# Tuning a minibinder against a DUF3224 protein

The starting design is an 85-residue minibinder with two helices and a C-terminal strand. The helices lie across a beta sheet of the target, a DUF3224 domain-containing protein, while the strand pairs with the sheet's edge.

Target: MSVHHGKEGEVVVGGSAVGELTSFTLETTGDVVESTQMSDGAKSFIAGRTSFSGTLEMHFDEADSVQTQLTAGASITFKLLPEGSSTGDRKFEGAGIITGMSVTQPLDGIVSRSVTFQGTDALTIGTE

Starting design: PKQQQQQQQLQQLQQRQKKRKKKMKQQLKKLKKMIKKGKKSPKAQAQAKKIIAQLKKVQKIQEKQIKALKQPDPNVQTITFTFKK

In silico complex, binder last:
């Protein structure tokens, strides 16, 4: 039982991890095919034709070269890693377009960047 | 309670898709303003037009997704991950 590994997630854009990432949301619609039942009850998904979209949340970092790529209209290849990048970790991949961004300064918080994306091709689900 | 939870999940996704469509409209409006605001550089205007064309492609995809969510049995999943607080 591993209770503490959820903190190592990341998002890779164009081969580099997004700096200061705080969360992501991934939404899918369409056919998602369960491909394998393992003897231990684990399940895996192989994407059929899937429409996907979502949001990236991060602390604003103007020095991070990956954050500067996340501009409206940009075509991006995403790799979303909720468990981190270790072998066997869950992975979601796909091509998409950045649809919007905003920068927010809360009264008593860190300046944050919120970025939305829209998938333009199928989402692939697997492991690293 | 199951039926109510499924309806809430679908309504939340529909609301998020509508918000994204609204944000897209705002971004397009911003880009059009930047082109008009005394932009004397033809290169900057051409790049802004390319971005507008890309975002218009997204608008068409978003409209299809919103329509698909009205189908009787949309296969919808939402995954959220939070890493730092």
């Amino acid at each position: 039982m591993s209770v503490h590994h959820g903190k190592e997630g990341e998002v890779v854009v164009g081969g580099s991890a997004v700096g200061e990432l705080t969360s992501f949301t991934l939404e899918t619609t369409g056919d998602v095919v369960e491909s394998t039942q393992m003897s231990d009850g684990a399940k895996s998904f192989i994407a059929g034709r899937t429409s996907f979209s979502g949001t990236l949340e991060m602390h604003f970092d103007e020095a991070d070269s990956v954050q500067t790529q996340l501009t409206a209209g940009a075509s991006i290849t995403f790799k979303l890693l909720p468990e981190g990048s270790s072998t066997g970790d869950r992975k979601f991949e796909g091509a998409g377009i950045i649809t919007g961004m905003s920068v927010t300064q809360p009264l008593d918080g860190i300046v944050s960047r919120s970025v939305t994306f829209q998938g333009t091709d199928a989402l692939t689900i697997g492991t690293e | 309670p199951k039926q109510q939870q499924q309806q809430q999940q679908l309504q939340q996704l529909q609301q998020r898709q509508k918000k994204r469509k609204k944000k897209m409209k705002q971004q397009l409006k911003k880009l059009k303003k930047m082109i008009k605001k005394g932009k004397k550089s033809p290169k900057a205007q051409a790049q802004a037009k390319k971005i507008i064309a890309q975002l218009k492609k997204v608008q068409k995809i978003q409209e299809k997704q919103i329509k698909a969510l009205k189908q009787p049995d949309p296969n919808v999943q939402t995954i959220t991950f939070t890493f730092k607080k």

All structures and binding changes here come from a computer model, not from measurement. Each round mutates the best binder so far, called the reference.

## Round 1: I61T/T78I

Ile61, in the second helix, packs against target Gln118 and Thr120, and Thr78, in the strand, against Glu27. Is I61T/T78I predicted to be at least as good as the reference? Yes, it roughly matches it, and the reference stays.

The pose shifts: Thr61 keeps only Gln118, and Ile78 grazes Thr28 and Thr29. Gains and losses elsewhere may cancel out.

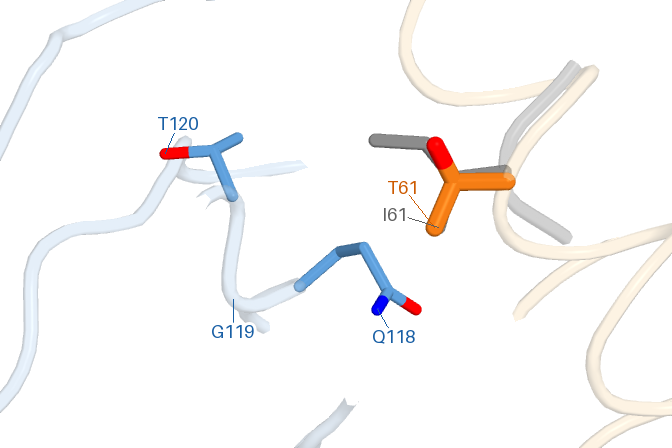
I61T near target Gln118 and Thr120, with the old side chain gray, the new one orange and target residues blue. These views use one predicted model apiece and draw its polar contacts as dashes; some don't hold up in repeat predictions, and the text doesn't count them.

## Round 2: R16F/I79W

Arg16, in the first helix, forms a salt bridge with target Glu27. The strand's Ile79 pairs with the Leu26 backbone and packs against Leu26 and Phe92. What is R16F/I79W likely to do to predicted binding? Diminish it sharply.

No reliable pose emerges. Phenylalanine cannot form a salt bridge, and tryptophan may be too bulky.

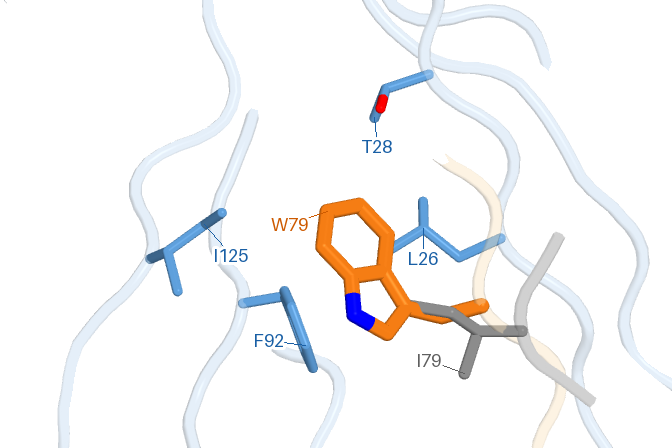
I79W near target Leu26 and Phe92.

## Round 3: R20P/T82R

In the first helix, Arg20 bridges to target Glu27 and hydrogen-bonds to Ser53; the strand's Thr82 rests on Ser23. Is R20P/T82R modelled as tighter, looser or the same? Much looser.

The model cannot place this variant with confidence. Proline removes the charge and disrupts helices, making it the likelier culprit.

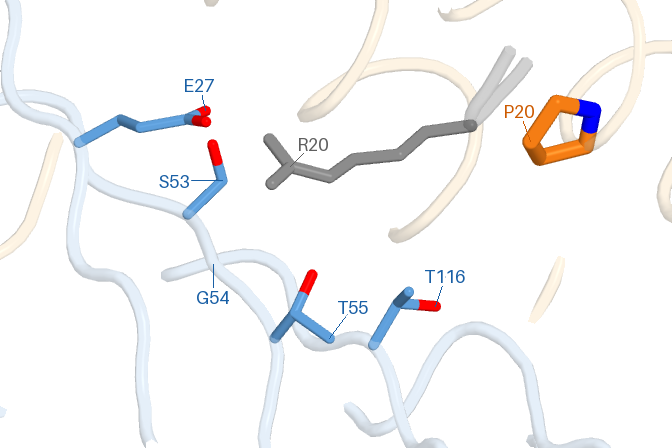
R20P, overlaid on the earlier pose, near target Glu27 and Ser53.

## Round 4: R16N/L55H

Arg16 pairs with target Glu27, and Leu55, in the second helix, packs against Gly73. Does R16N/L55H measure up to the reference in the model? No, it falls far short.

The pose is uncertain. Losing a charge pair and making a greasy contact more polar could both hurt.

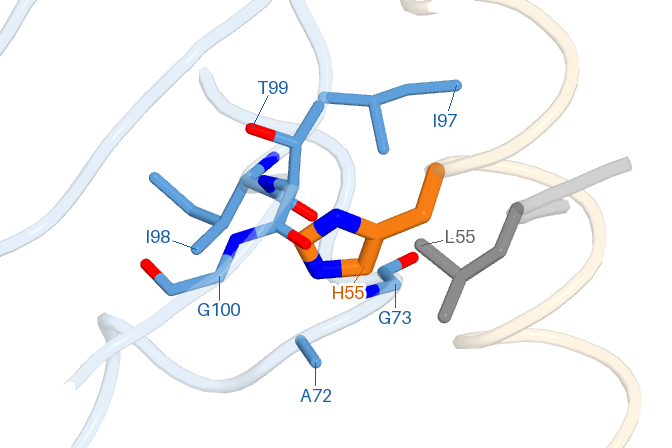
L55H, overlaid on the earlier pose, near target Gly73 and Ile97.

## Round 5: L13R/F81L

Leu13, in the first helix, leans on target Glu27. The strand's Phe81 pairs with the Phe24 backbone and packs against Phe24 and Pro82. How should L13R/F81L affect computed binding? It likely weakens it.

There is no dependable pose. Leucine may cover less than the ring did, and arginine may suit position 13 poorly despite the nearby acid.

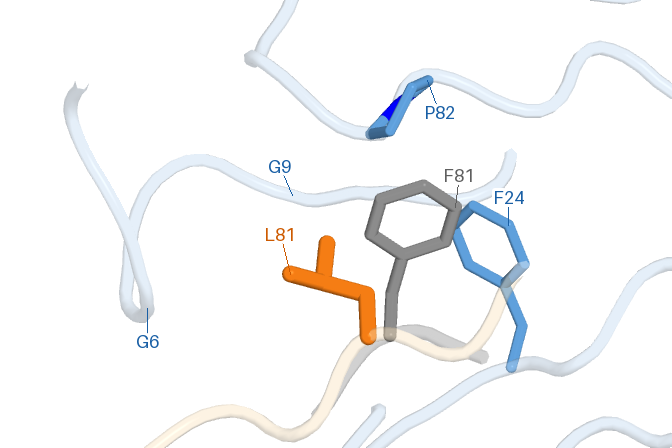
F81L near target Phe24 and Pro82.

## Round 6: F83I/K84Q

Phe83, ending the strand, pairs with the target Thr22 backbone and packs against Gly9 and Leu21 through Phe24. Lys84 has no steady partner. Tighter, looser or unchanged for F83I/K84Q? The prediction is about unchanged, so the reference stands.

Ile83 keeps the backbone bond, trading Ser23 and Phe24 for Lys7, while Gln84 brushes His5 through Lys7. A ring seems optional here.

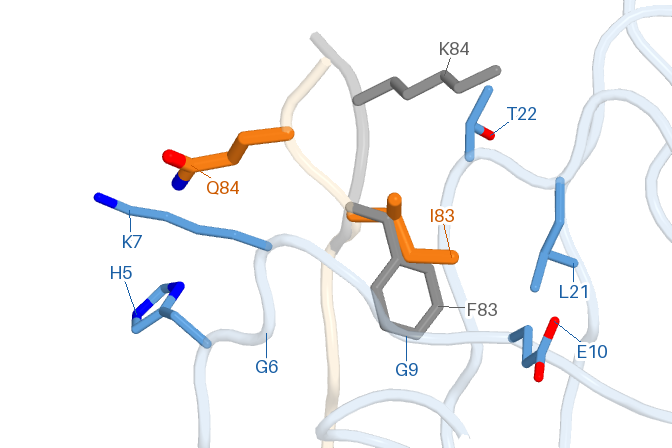
F83I/K84Q near target Lys7, Gly9, Leu21 and Thr22.

## Round 7: R16S/V76I

Arg16 holds target Glu27, and Val76, opening the strand, packs against Thr29. Does R16S/V76I clear the bar set by the reference? No, predicted binding falls short.

With no trustworthy pose, the lost salt bridge is a more obvious suspect than one added methyl group.

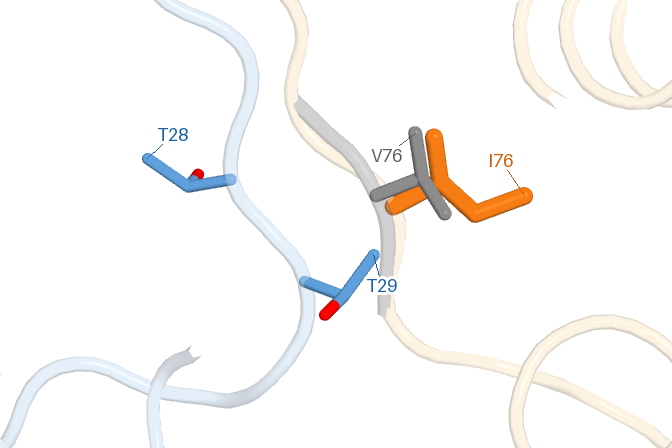
V76I near target Thr28 and Thr29.

## Round 8: L13G/F83Y

Leu13 touches target Glu27, and Phe83 lies against Gly9 and Leu21 through Phe24. What does the model expect from L13G/F83Y? Greatly diminished binding.

No pose is convincing. Glycine removes packing and loosens helices, while tyrosine's hydroxyl may fit badly.

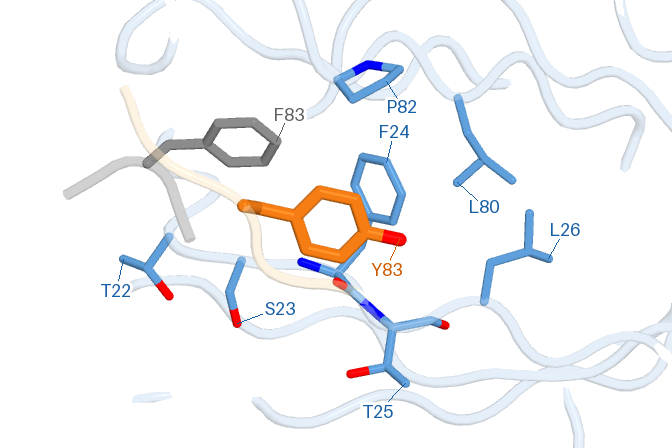
F83Y, overlaid on the earlier pose, near target Thr22, Phe24 and Pro82.

## Round 9: R16K/F81D

Arg16 bridges to target Glu27, and Phe81 sits against Phe24 and Pro82. What is the computed verdict on R16K/F81D? Far looser.

The placement is unreliable. Lysine keeps the positive charge, so suspicion falls mainly on putting an acid against a nonpolar patch.

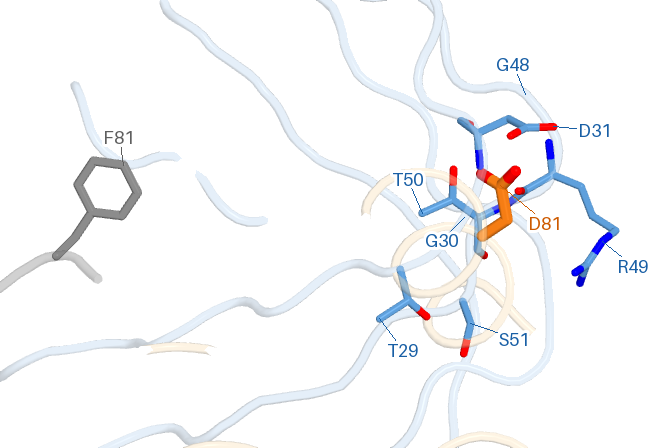
F81D, overlaid on the earlier pose, with target Asp31 and Arg49.

## Round 10: L13F/A68I

Leu13 packs against target Glu27, while Ala68, in the second helix, makes no lasting contact. Is L13F/A68I expected to equal the reference? Yes, it surpasses it and becomes the new reference.

Phe13 spreads across Glu27, Thr28 and Thr29, and Ile68 just reaches Thr29 and Gly30. Extra nonpolar coverage of this strand plausibly helps, though the credit cannot be divided.

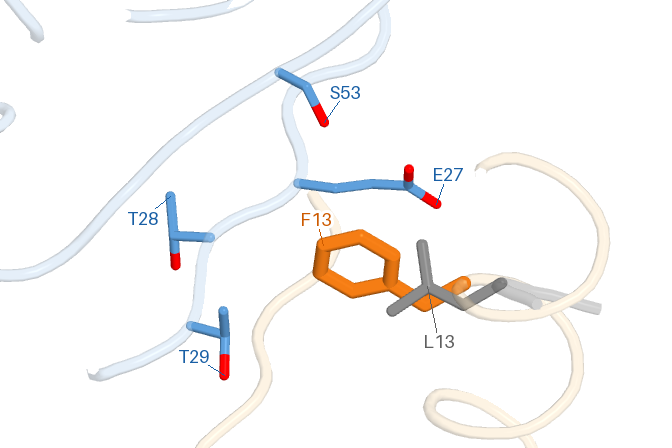
L13F near target Glu27, Thr28 and Thr29.

## Round 11: Q77E/I79L

The strand's Gln77 and Ile79 pair with the backbones of target Thr28 and Leu26, and Ile79 also touches Phe92. What is Q77E/I79L likely to do? Enhance predicted binding, so both mutations carry forward.

Their own contacts are unchanged, but binder Phe81 gains a hydrogen bond to Ser23 and packing against Arg90. The strand may simply seat better.

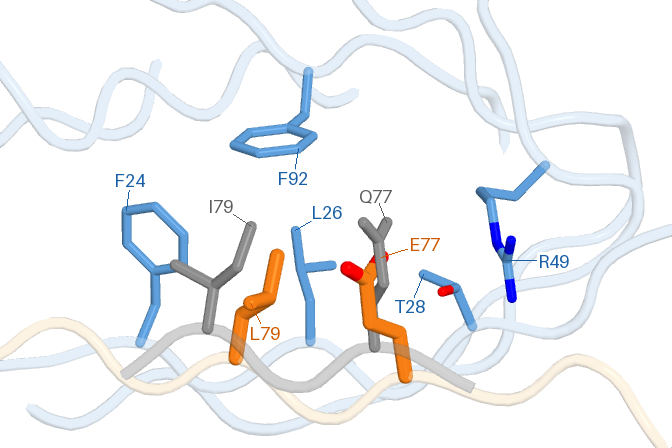
Q77E/I79L near target Leu26, Thr28, Arg49 and Phe92.

## Round 12: T78N/F81I

Thr78 rests on target Glu27, and Phe81 now packs against Phe24, Pro82, Arg90 and Phe92. Does T78N/F81I come out tighter, looser or the same? Much looser, the model predicts.

No firm pose results. Isoleucine probably cannot replace the ring's broad surface, and asparagine is a poor strand former.

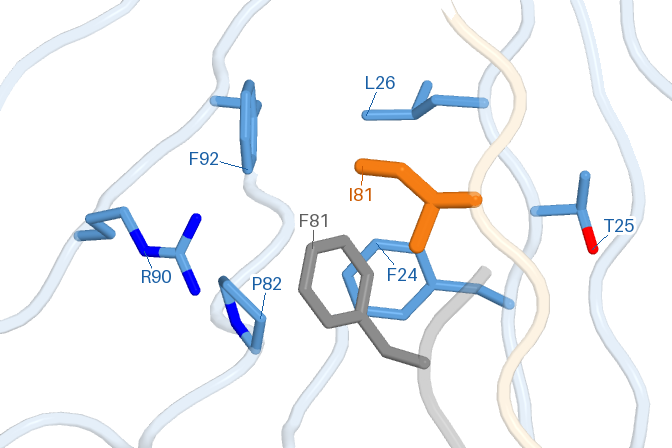
F81I, overlaid on the earlier pose, near target Phe24, Pro82 and Phe92.

## Round 13: F13Y/I51L

Phe13 covers target Glu27 through Thr29, and Ile51, in the second helix, skims Ala72 and Gly73. Can F13Y/I51L keep up with the reference? Yes, it is predicted to be about level, and is not adopted.

Tyr13 packs against Glu27 and hydrogen-bonds to Thr29, and Leu51 settles on Ala72. Losses elsewhere, including binder Asn75's bond to Arg49, may offset this.

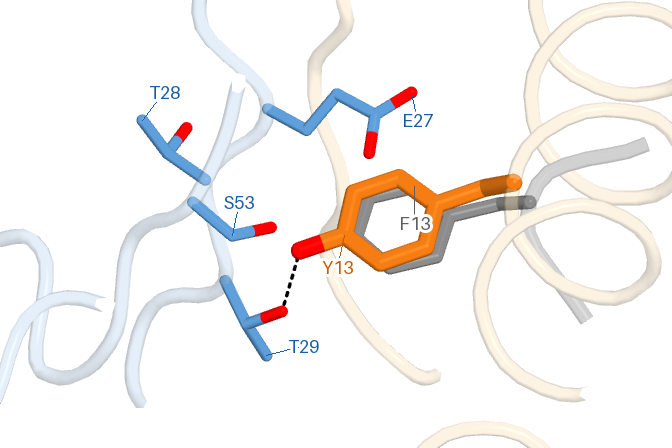
F13Y near target Glu27 and Thr29.

## Round 14: M24N/L31Y

In the first helix, Met24 packs against target Thr99, and Leu31 has no regular contact. How is M24N/L31Y expected to change binding? It likely enhances it, and becomes the reference.

Asn24 only grazes Thr99, and Tyr31 Ala72, which explains little. The helix may have resettled: binder Gln17 gains a bond to Glu27, and Arg20 moves its hydrogen bond from Ser53 to the Gly54 backbone.

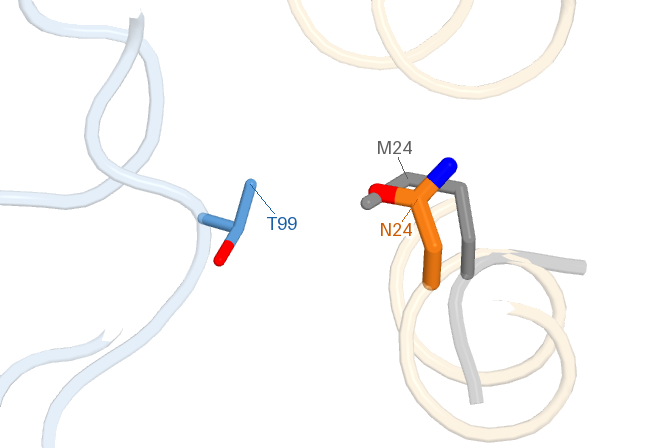
M24N near target Thr99.

## Round 15: V58A/F81N

Val58, in the second helix, packs against target Ile97, Thr99 and Gln118, and Phe81 against Phe24, Pro82 and Phe92. Tighter, looser or the same for V58A/F81N? Predicted to be far looser.

The pose cannot be trusted. Both mutations shrink a nonpolar side chain, probably stripping packing from separate sites.

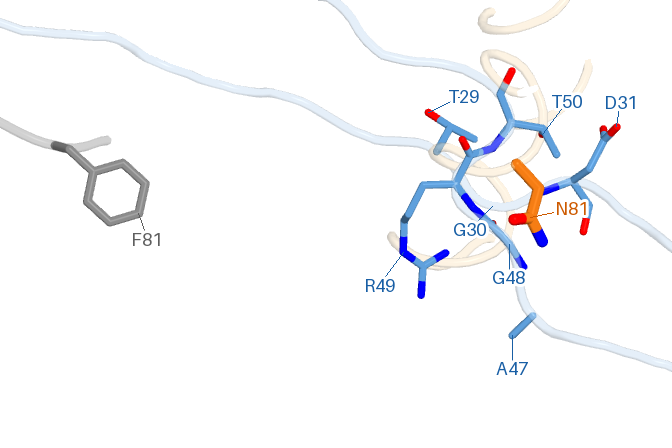
F81N, overlaid on the earlier pose, with target Asp31 and Arg49.

## Round 16: E77Q/F81N

Glu77 pairs with the target Thr28 backbone, and Phe81 occupies the patch around Phe24. Does E77Q/F81N reach the reference's predicted level? No, it falls far below.

Again there is no secure pose. Glutamine made the same backbone bond in earlier designs, which points toward Asn81.

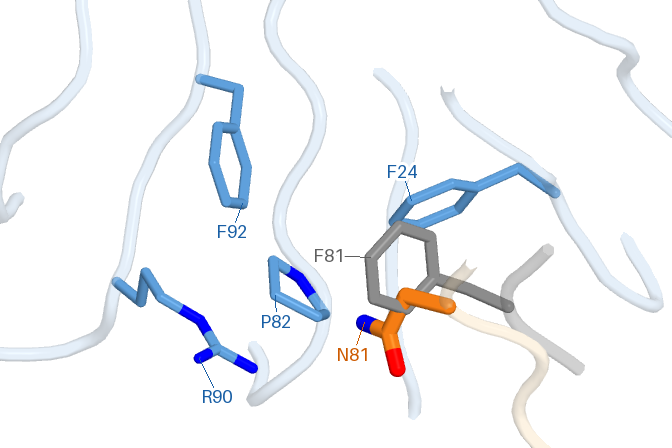
F81N near target Phe24, Pro82 and Phe92.

## The resulting design

The best design comes from round 14 and carries L13F/M24N/L31Y/A68I/Q77E/I79L. Its interface is modelled with confidence, and its predicted binding is far better than the start's.

Final design: PKQQQQQQQLQQFQQRQKKRKKKNKQQLKKYKKMIKKGKKSPKAQAQAKKIIAQLKKVQKIQEKQIKILKQPDPNVETLTFTFKK

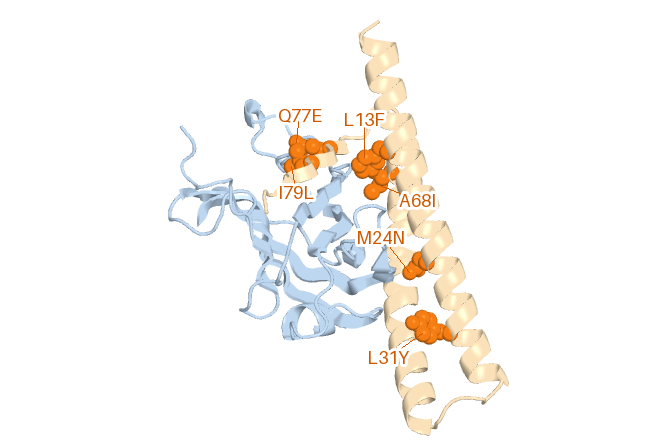
The whole final complex, with the target pale blue, the binder pale orange and changed side chains as orange spheres.

## What this target wants

The predictions favor a strand whose positions 77, 79, 81 and 83 pair with the backbones of target Thr28, Leu26, Phe24 and Thr22. Phenylalanine is preferred at 81, against Phe24, Pro82 and Phe92, since every variant replacing it scored lower. Position 79 suits a medium aliphatic side chain such as leucine, and 83 accepts phenylalanine or isoleucine.

On the first helix, they favor an aromatic ring at 13 and arginines at 16 and 20, all meeting target Glu27. On the second, the best design keeps nonpolar Val58 and Ile61 over target Ile97, Thr99, Gln118 and Thr120.

They argue against replacing Arg16, putting glycine or proline in the first helix, using tryptophan at 79, or making 81 smaller or polar. Because mutations always came in pairs, each single-position preference remains an inference.